# Two Helices on a Mixed Surface: Designing a Binder for a Bacterial Nucleotidase

## The chemical problem

How does a small protein hold a surface that is greasy in the middle and charged around the edges? The target is a nucleotidase from bacteria. Its site offers a hydrophobic stretch (Met23, Trp24, Val27, Leu28), a second greasy patch at Leu48 and Val49, and an aromatic edge at Tyr61. Around these lie acidic Glu26, Glu51 and Glu57, basic Lys55, and a polar loop at Asn30. A binder must bury oil against oil without stranding charge or crowding the fit.

The binder is a 63-residue minibinder that meets the site with two helices. Every structure and every outcome below comes from a model's prediction; none has been measured in a laboratory.

Target sequence: MMRDTVVVDIDGCLNYYPNPLKMWAEVLLNLDSHNSKRAIEKSNDFNLVKETYRKSEIFKYFLPRKGVKEFFEKIKSRGHHILLLTSRNPDKNPNVESLTREWLDKYSIPFDTILFTKNKSENVKQGEDKIIMVIEDEPDFLDSFDGLNTEIVVFKNELNEHIKKPHFHSVSSWAEIERLYESFVSK

Starting binder sequence: MSEYEKRSKFLEKLLKRLYKKYDEMIKNPSPDNRKKLYLIERMIVEIQKQVKDDKAEEKKERS

The two are predicted to dock like this:
């Protein structure tokens, strides 16, 4: 039975992605610090280096964003469901699901359901229960959510600055997400 | 040269870069460098593991 639900991406929303990939690549490609992700992607060997990242267990050592645990605890105490949708790919790393669950447990981040899928929009459609909001940073996924009957929240980063949709809610912190959440549920 | 041997040679080059970066950072202790050193240590372990895995796959291809 589905309850009123908050849908959340992992990379870029629960953690500071793309910064971990950027640091990984900058060290291994012997580049200066403070590069944009787009500049790093132009380097020779970037695809090979990115594959080493994807095959690694480094995910379990990432810091969570400030305020994630506290907000998730708050909305669960109100009886709302937390659905995590991630495009982390078990075909690239067969341990990625267990590494992801280990990370969530290590930082005591509560959730109800996690799906490893590239078909995120199918899981954000309204059913019997309300989708309060969907939180995402990836432009292609955000574009796929446009037109769905839910509140769309963009976690701002360098990759999504071009998105100029006035009905999307742009945030830079979980504190801002908490304020949006309160406004959505008070109606 | 097999794909695993090509990849393991590439990964060994990456390990040399990681060791060099590690040595540079231990000479400059700071709170920020300590956090970066921890991550670099984890990266070294991961790339060593991937080299070991690739060499094991290369050995399977020869048998």
């Amino acid at each position: 039975m589905m309850r009123d639900t908050v849908v959340v991406d992992i990379d870029g929303c629960l953690n500071y992605y793309p910064n971990p990939l950027k640091m990984w690549a900058e060290v291994l490609l012997n580049l200066d610090s403070h590069n944009s992700k787009r500049a790093i992607e132009k380097s020779n060997d970037f695809n090979l280096v990115k594959e080493t990242y994807r095959k690694s267990e480094i995910f379990k050592y990432f810091l969570p964003r400030k305020g994630v645990k506290e907000f998730f605890e708050k909305i669960k105490s109100r009886g709302h469901h937390i659905l995590l949708l991630t495009s982390r790919n078990p075909d690239k790393n067969p341990n990625v699901e267990s590494l992801t669950r280990e990370w969530l447990d290590k930082y005591s981040i509560p959730f109800d359901t996690i799906l490893f899928t590239k078909n995120k929009s199918e899981n954000v459609k309204q059913g019997e229960d309300k989708i309060i909001m969907v939180i995402e940073d990836e432009p292609d996924f955000l574009d796929s959510f446009d037109g769905l009957n839910t509140e769309i929240v963009v976690f701002k980063n360098e990759l999504n600055e071009h998105i100029k949709k006035p009905h999307f809610h742009s945030v830079s912190s979980w504190a801002e997400i908490e304020r949006l959440y309160e406004s959505f549920v008070s109606k | 040269m097999s794909e695993y041997e090509k990849r393991s040679k590439f990964l060994e080059k990456l390990l040399k870069r990681l060791y060099k970066k590690y040595d540079e950072m231990i000479k400059n202790p700071s709170p920020d460098n300590r956090k970066k050193l921890y991550l670099i240590e984890r990266m070294i372990v991961e790339i060593q593991k991937q080299v070991k895995d690739d060499k094991a796959e290369e050995k399977k291809e020869r048998s």

Each variant is compared with the template, meaning the best design so far. The starting binder is the first template.

## Helix 2 beside Trp24, Thr52 and Tyr61

Q: Two replacements come together on helix 2 of the binder: Arg42 to Lys and Glu46 to Gln. Arg42 lies against the target's Tyr61. Glu46 packs on Ser56 and hydrogen-bonds to the backbone of Glu57. What is the predicted verdict on binding?

A: Favorable: binding is predicted to be stronger, and this variant becomes the template. Lys42 still rests on Tyr61. Gln46 keeps the hydrogen bond to the backbone of Glu57 and now also packs on Trp24 and Glu57. Removing a negative charge beside acidic Glu57 probably helps, though the pair cannot tell us which replacement matters more.

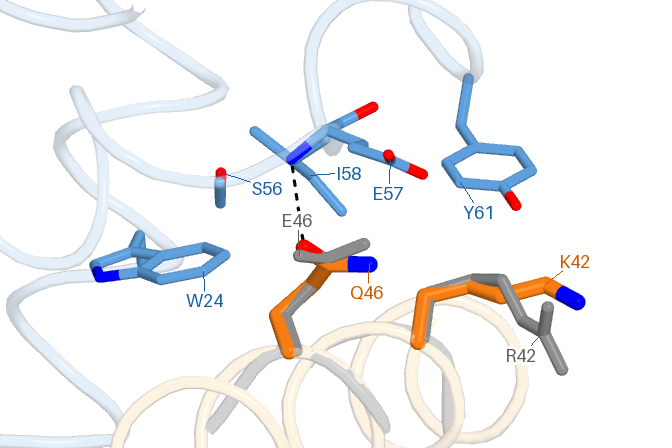
Close-up of Glu46 to Gln and Arg42 to Lys near target residues Trp24, Ser56, Glu57, Ile58 and Tyr61, with the old side chains gray, the new ones orange and the target's residues blue. Dashes in these pictures mark polar contacts in a single prediction; only those that persist from model to model count as bonds in the text.

Q: Next, Ile47 to Met and Gln50 to Gly, also on helix 2. Ile47 packs on the target's Thr52; Gln50 packs there too and hydrogen-bonds to that residue's backbone. Would you expect the pair to loosen the binder's predicted hold?

A: Yes, by a large margin in the prediction, so the template stays. The model does not settle on a reliable bound structure, which leaves no new contacts to read. Glycine has no side chain with which to replace glutamine's hydrogen bond, a likely part of the loss, but the two replacements are not separated.

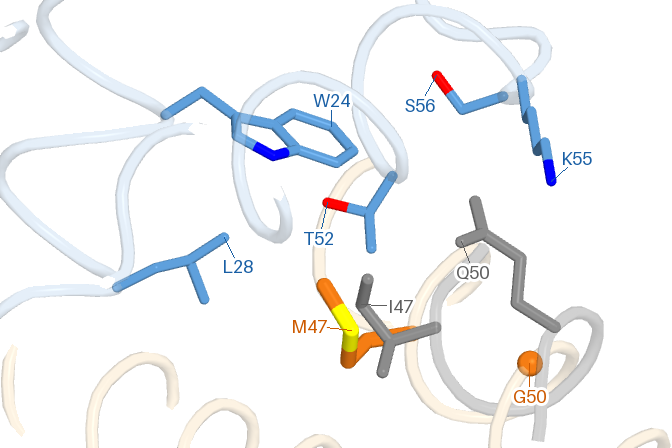
Close-up of Ile47 to Met and Gln50 to Gly near target residues Trp24, Leu28, Thr52, Lys55 and Ser56.

## Helix 1 over Val27 and Leu28

Q: On helix 1, Leu18 packs on the target's Leu28. What happens to predicted binding if we go with Leu18 to Ala?

A: It improves, according to the model, and the variant becomes the template. Ala18 itself only grazes Val27 and Leu28. The gains are elsewhere in the binder: Leu39 reaches Pro20, Ile47 reaches Trp24, and Lys49 forms a salt bridge with Glu57. Perhaps the smaller side chain lets the helices settle closer to the target.

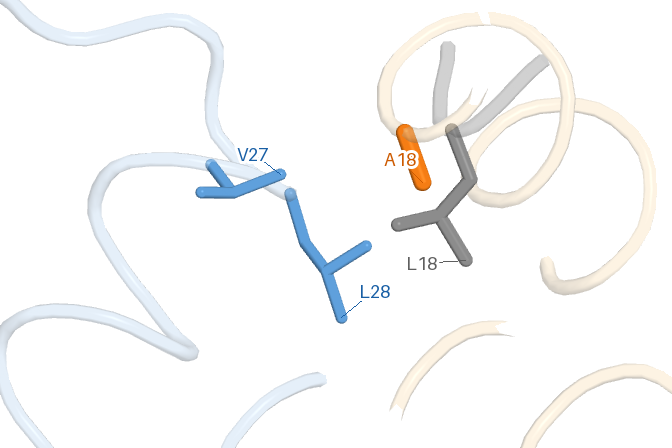
Close-up of Leu18 to Ala near target residues Val27 and Leu28.

Q: One turn away, Arg17 hydrogen-bonds to the backbone of the target's Leu28. Could you say whether, after Arg17 to Ser, the binder is predicted to attach better than before?

A: Yes, better in the prediction, and Ser17 joins the template. Its side chain hydrogen-bonds to the backbone of Val27, Leu28 and Asn30, and it packs on Leu28. Binder residue Ile47 also gains Leu28, while Leu39 loses Pro20. A short polar side chain seems to suit this stretch of backbone better than a long charged one.

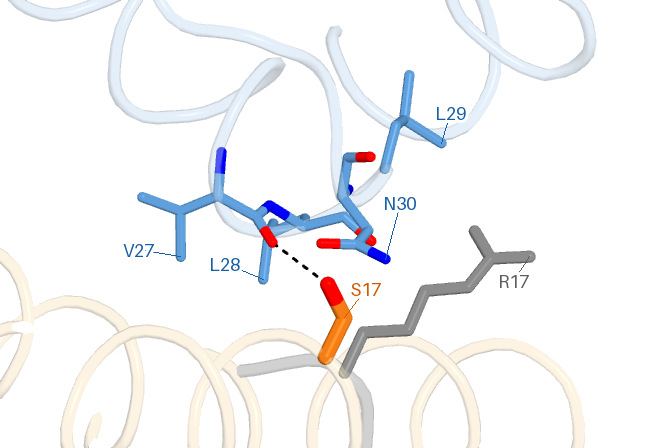
Close-up of Arg17 to Ser near target residues Val27, Leu28, Leu29 and Asn30.

Q: Now one replacement on each helix: Leu14 to Phe and Ile47 to Asn. Leu14 packs on the target's Leu28 and Val49; Ile47 packs on Trp24, Leu28 and Thr52. What is the predicted verdict?

A: Unfavorable: much weaker binding is predicted, and the template is kept. Again there is no trustworthy bound structure to inspect. Asparagine puts a polar group where isoleucine met greasy neighbors, and phenylalanine adds bulk; either could be responsible.

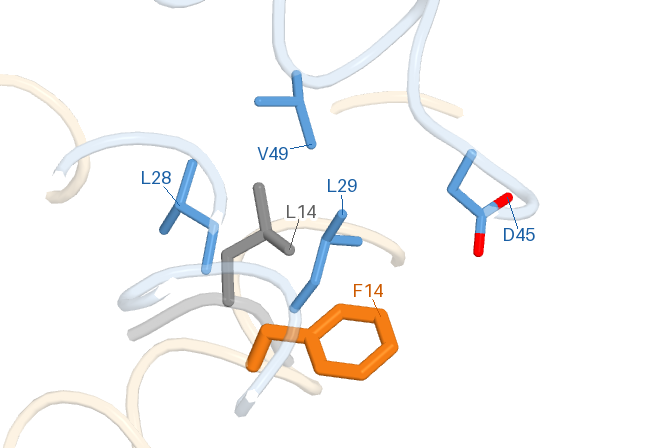
Close-up of Leu14 to Phe near target residues Leu28, Leu29, Asp45 and Val49.

## The greasy center of helix 2

Q: Met43 sits on helix 2 against the target's Trp24, Val27 and Leu28. Would you expect Met43 to Lys to loosen the predicted hold?

A: Yes, greatly, in the model's view, and the template does not change. No dependable placement of the variant emerges. The likely reason is simple: a positive charge is costly to bury among hydrophobic side chains.

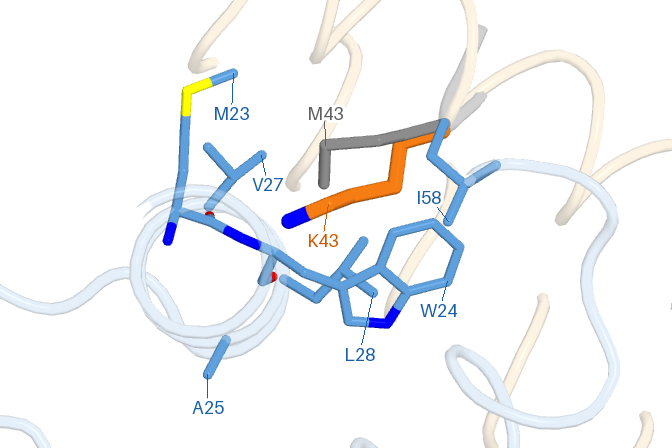
Close-up of Met43 to Lys, with the variant laid onto the earlier design's pose, near target residues Met23, Trp24, Ala25, Val27, Leu28 and Ile58.

Q: Its neighbor Ile40 packs on the target's Met23 and Val27. What happens to predicted binding with Ile40 to Arg?

A: It gets much weaker in the prediction, so the template stands. Arg40 does find a partner, forming a salt bridge with Glu26, and it still packs on Val27, but it gives up Met23. Ser17 loses its hydrogen bonds to the backbone of Val27 and Leu28, and Leu14 loses Val49. The new salt bridge apparently does not repay the cost of placing a charge in a largely greasy spot.

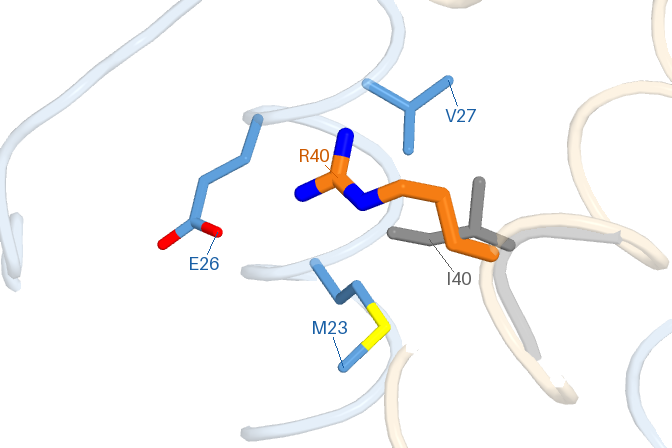
Close-up of Ile40 to Arg near target residues Met23, Glu26 and Val27.

## The Tyr61 edge

Q: Lys42 packs on the target's Tyr61. Could you say whether Lys42 to Arg, which returns this one position to its starting residue, is predicted to help the binder attach?

A: No, it is predicted to attach less well, and Lys42 remains in the template. Arg42 makes the same listed contact with Tyr61, so the contacts do not explain the drop. The result does isolate a preference for lysine over arginine here, which the opening pair could not.

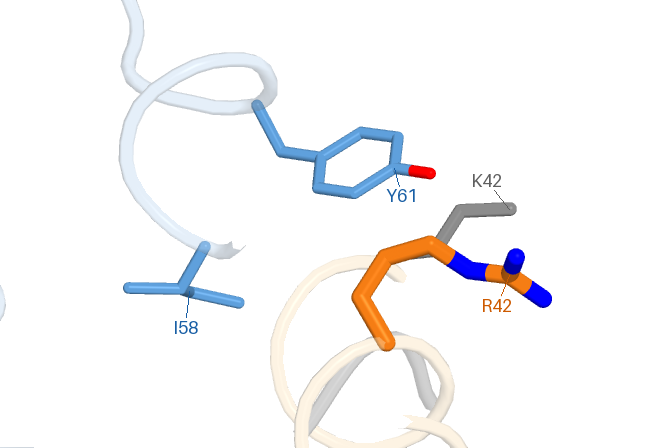
Close-up of Lys42 to Arg near target residues Ile58 and Tyr61.

## From Leu28 to Val49, and across to Met23

Q: Leu14, on helix 1, touches the target's Leu28 and Val49. What is the predicted verdict on Leu14 to Trp?

A: Unfavorable: far weaker binding is predicted, and the template is retained. Yet Trp14 touches more of the target, packing on Leu28, Leu29, Asp45, Leu48 and Val49. Meanwhile Ser17 loses its hydrogen bond to the backbone of Leu28, Met43 loses Leu28, and Ile47 loses Thr52. The large ring system probably crowds the interface and disturbs its neighbors.

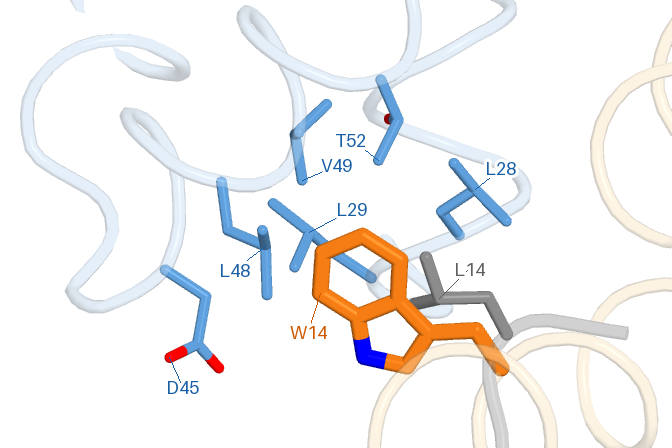
Close-up of Leu14 to Trp near target residues Leu28, Leu29, Asp45, Leu48, Val49 and Thr52.

Q: Three replacements arrive together: Leu14 to Lys, Ile40 to Phe and Met43 to Val. Leu14 packs on the target's Leu28 and Val49, Ile40 on Met23 and Val27, and Met43 on Trp24, Val27 and Leu28. Would you expect the set to loosen the predicted hold?

A: No, the predicted hold is about unchanged, and the variant is not carried forward. Lys14 keeps only Leu28, Phe40 keeps both its contacts, and Val43 packs on Met23, Trp24, Val27 and Ile58. Lys21 gains a salt bridge with Glu26, while Ser17 loses its hydrogen bonds to the backbone of Val27 and Leu28. Gains and losses may cancel, but the individual effects stay hidden.

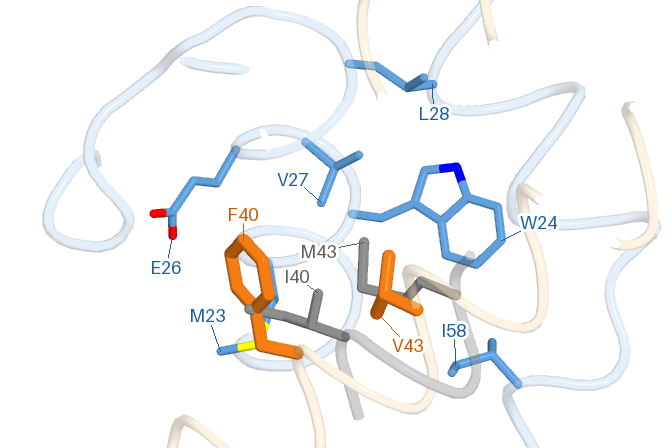
Close-up of Met43 to Val and Ile40 to Phe near target residues Met23, Trp24, Glu26, Val27, Leu28 and Ile58.

## Lys42 and its surroundings

Q: Back at Lys42, which rests on the target's Tyr61: what happens to predicted binding if it becomes Phe?

A: Binding is predicted to get weaker, and the template keeps lysine. Phe42 packs on Trp24, Glu57, Ile58 and Tyr61, a richer set than before. Elsewhere Ser17 loses its hydrogen bonds to the backbone of Val27 and Asn30, and Tyr38 lets go of Tyr61. The aromatic ring's own contacts seem to come at its neighbors' expense.

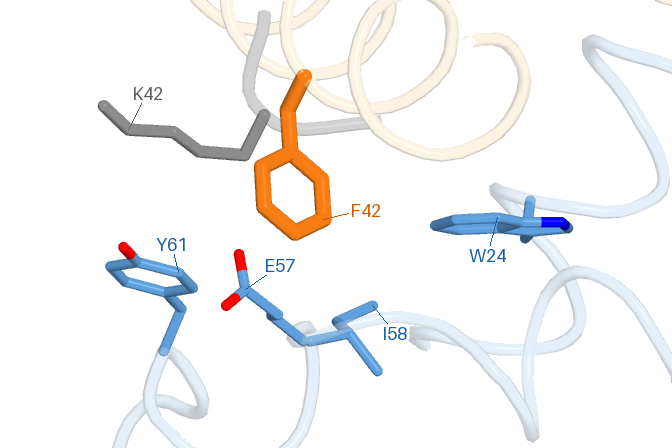
Close-up of Lys42 to Phe near target residues Trp24, Glu57, Ile58 and Tyr61.

Q: And Lys42 to Glu, at the same contact with Tyr61? Is the binder predicted to attach better than before?

A: No, it is predicted to attach far less well, and the template is unchanged. The model gives no reliable bound structure. A negative charge in the neighborhood of acidic Glu57 is a plausible problem.

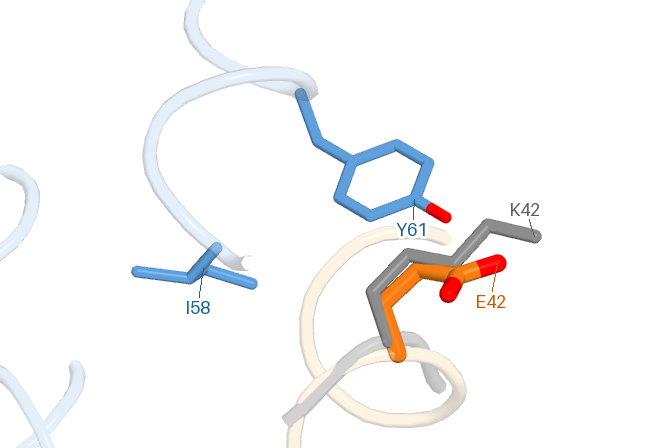
Close-up of Lys42 to Glu near target residues Ile58 and Tyr61.

## The stretch from Glu26 to Leu31

Q: Lys21, on helix 1, packs on the target's Val27 and Asn30 and hydrogen-bonds to the backbone of Leu31. What is the predicted verdict on Lys21 to Asp?

A: Unfavorable: much weaker binding is predicted, so Lys21 stays. No convincing bound structure is available. Aspartate is shorter and reverses the charge near acidic Glu26, which likely counts against it.

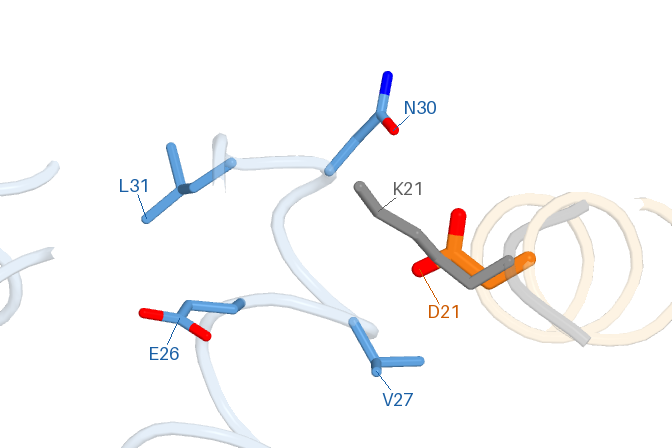
Close-up of Lys21 to Asp near target residues Glu26, Val27, Asn30 and Leu31.

Q: Ser17 hydrogen-bonds to the backbone of the target's Val27, Leu28 and Asn30 and packs on Leu28. Would you expect Ser17 to Asn to loosen the predicted hold?

A: No, the model has it tightening, and Asn17 enters the template. Asn17 keeps only the hydrogen bond to the backbone of Leu28, but it packs on both Leu28 and Asn30. The extra packing of a slightly larger polar side chain may compensate for the lost hydrogen bonds.

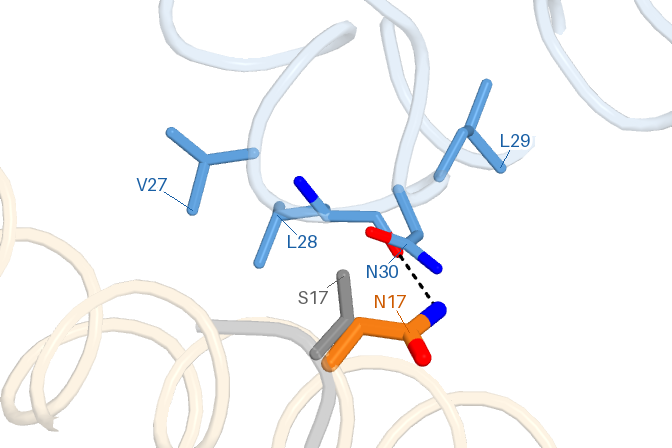
Close-up of Ser17 to Asn near target residues Val27, Leu28, Leu29 and Asn30.

## Across both helices

Q: Another set of three: Leu14 to Gly, Asn17 to Gly and Ile40 to Val. Leu14 packs on the target's Leu28 and Val49, Asn17 packs on Leu28 and Asn30 and hydrogen-bonds to the backbone of Leu28, and Ile40 packs on Met23 and Val27. What happens to predicted binding?

A: It improves in the prediction, and the variant becomes the template. All three new residues make only slight contact: Gly14 with Val27 and Leu28, Gly17 with Asn30, Val40 with Met23. The visible gain is at Arg7, which packs on Leu48 and Thr52 and forms a salt bridge with Glu51. Trimming bulk may allow this shift, though glycine usually makes a helix less stable, and the set does not show which replacement helps.

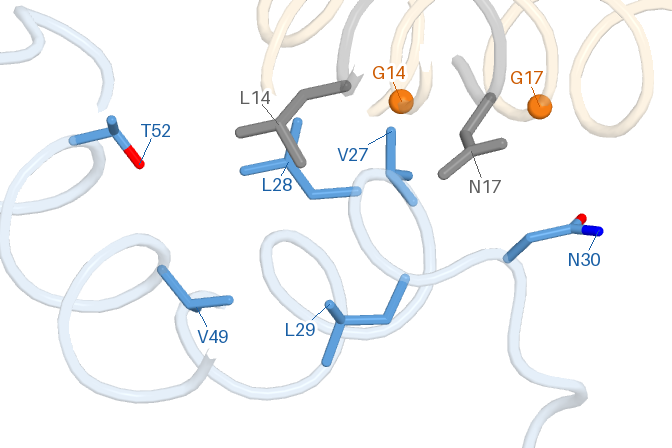
Close-up of Leu14 to Gly and Asn17 to Gly near target residues Val27, Leu28, Leu29, Asn30, Val49 and Thr52.

## The finished interface

That last variant is the best design overall, and it is predicted to bind far better than the starting binder.

Final binder sequence: MSEYEKRSKFLEKGLKGAYKKYDEMIKNPSPDNRKKLYLVEKMIVQIQKQVKDDKAEEKKERS

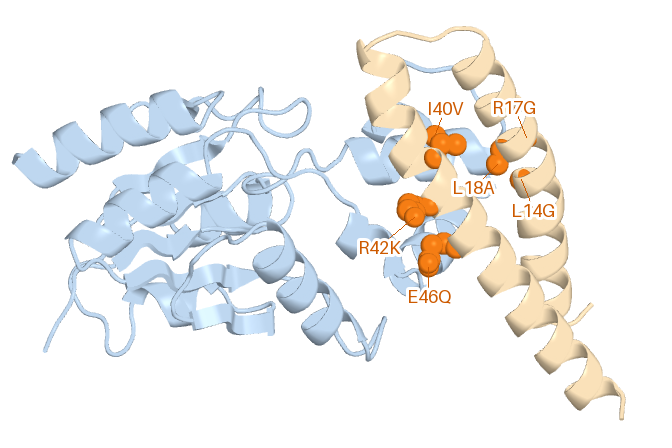
The whole final complex, with the target pale blue, the binder pale orange, and the side chains that differ from the start shown as orange spheres.

## What this target wants from a binder

The predictions favor a greasy core on helix 2. Met43 covers Pro20, Met23, Trp24 and Ile58 of the target, while Leu39 and Ile47 pack close by. Lysine at 43 is strongly disfavored; valine appears only within a set that changes little. Position 40 also looks suited to an uncharged, hydrophobic residue: arginine alone does badly, whereas valine and phenylalanine are tolerated within larger sets.

On helix 1, Phe10 and Leu11 supply the hydrophobic contacts near Leu28 and Leu48, and Arg7 pairs with Glu51. Where this helix passes Val27 and Leu28, the predictions favor small side chains. Alanine beats leucine at 18, and serine, then asparagine, improve on arginine at 17. Glycine at 14 and 17 is supported only as part of a set. Avoid tryptophan at 14; phenylalanine there is suspect, but was tried only alongside a change at 47.

At the edges, charge and length matter. Lysine at 42 is favored over arginine, phenylalanine and especially glutamate, and lysine at 21 over aspartate. Gln46 and Gln50 hydrogen-bond to the backbone of Glu57 and Thr52 and look worth keeping, although neither position was tested alone.

The broadest lesson is that more contact at one position does not guarantee a better predicted binder. Judge a replacement by what it does to its neighbors as well as by what it touches itself.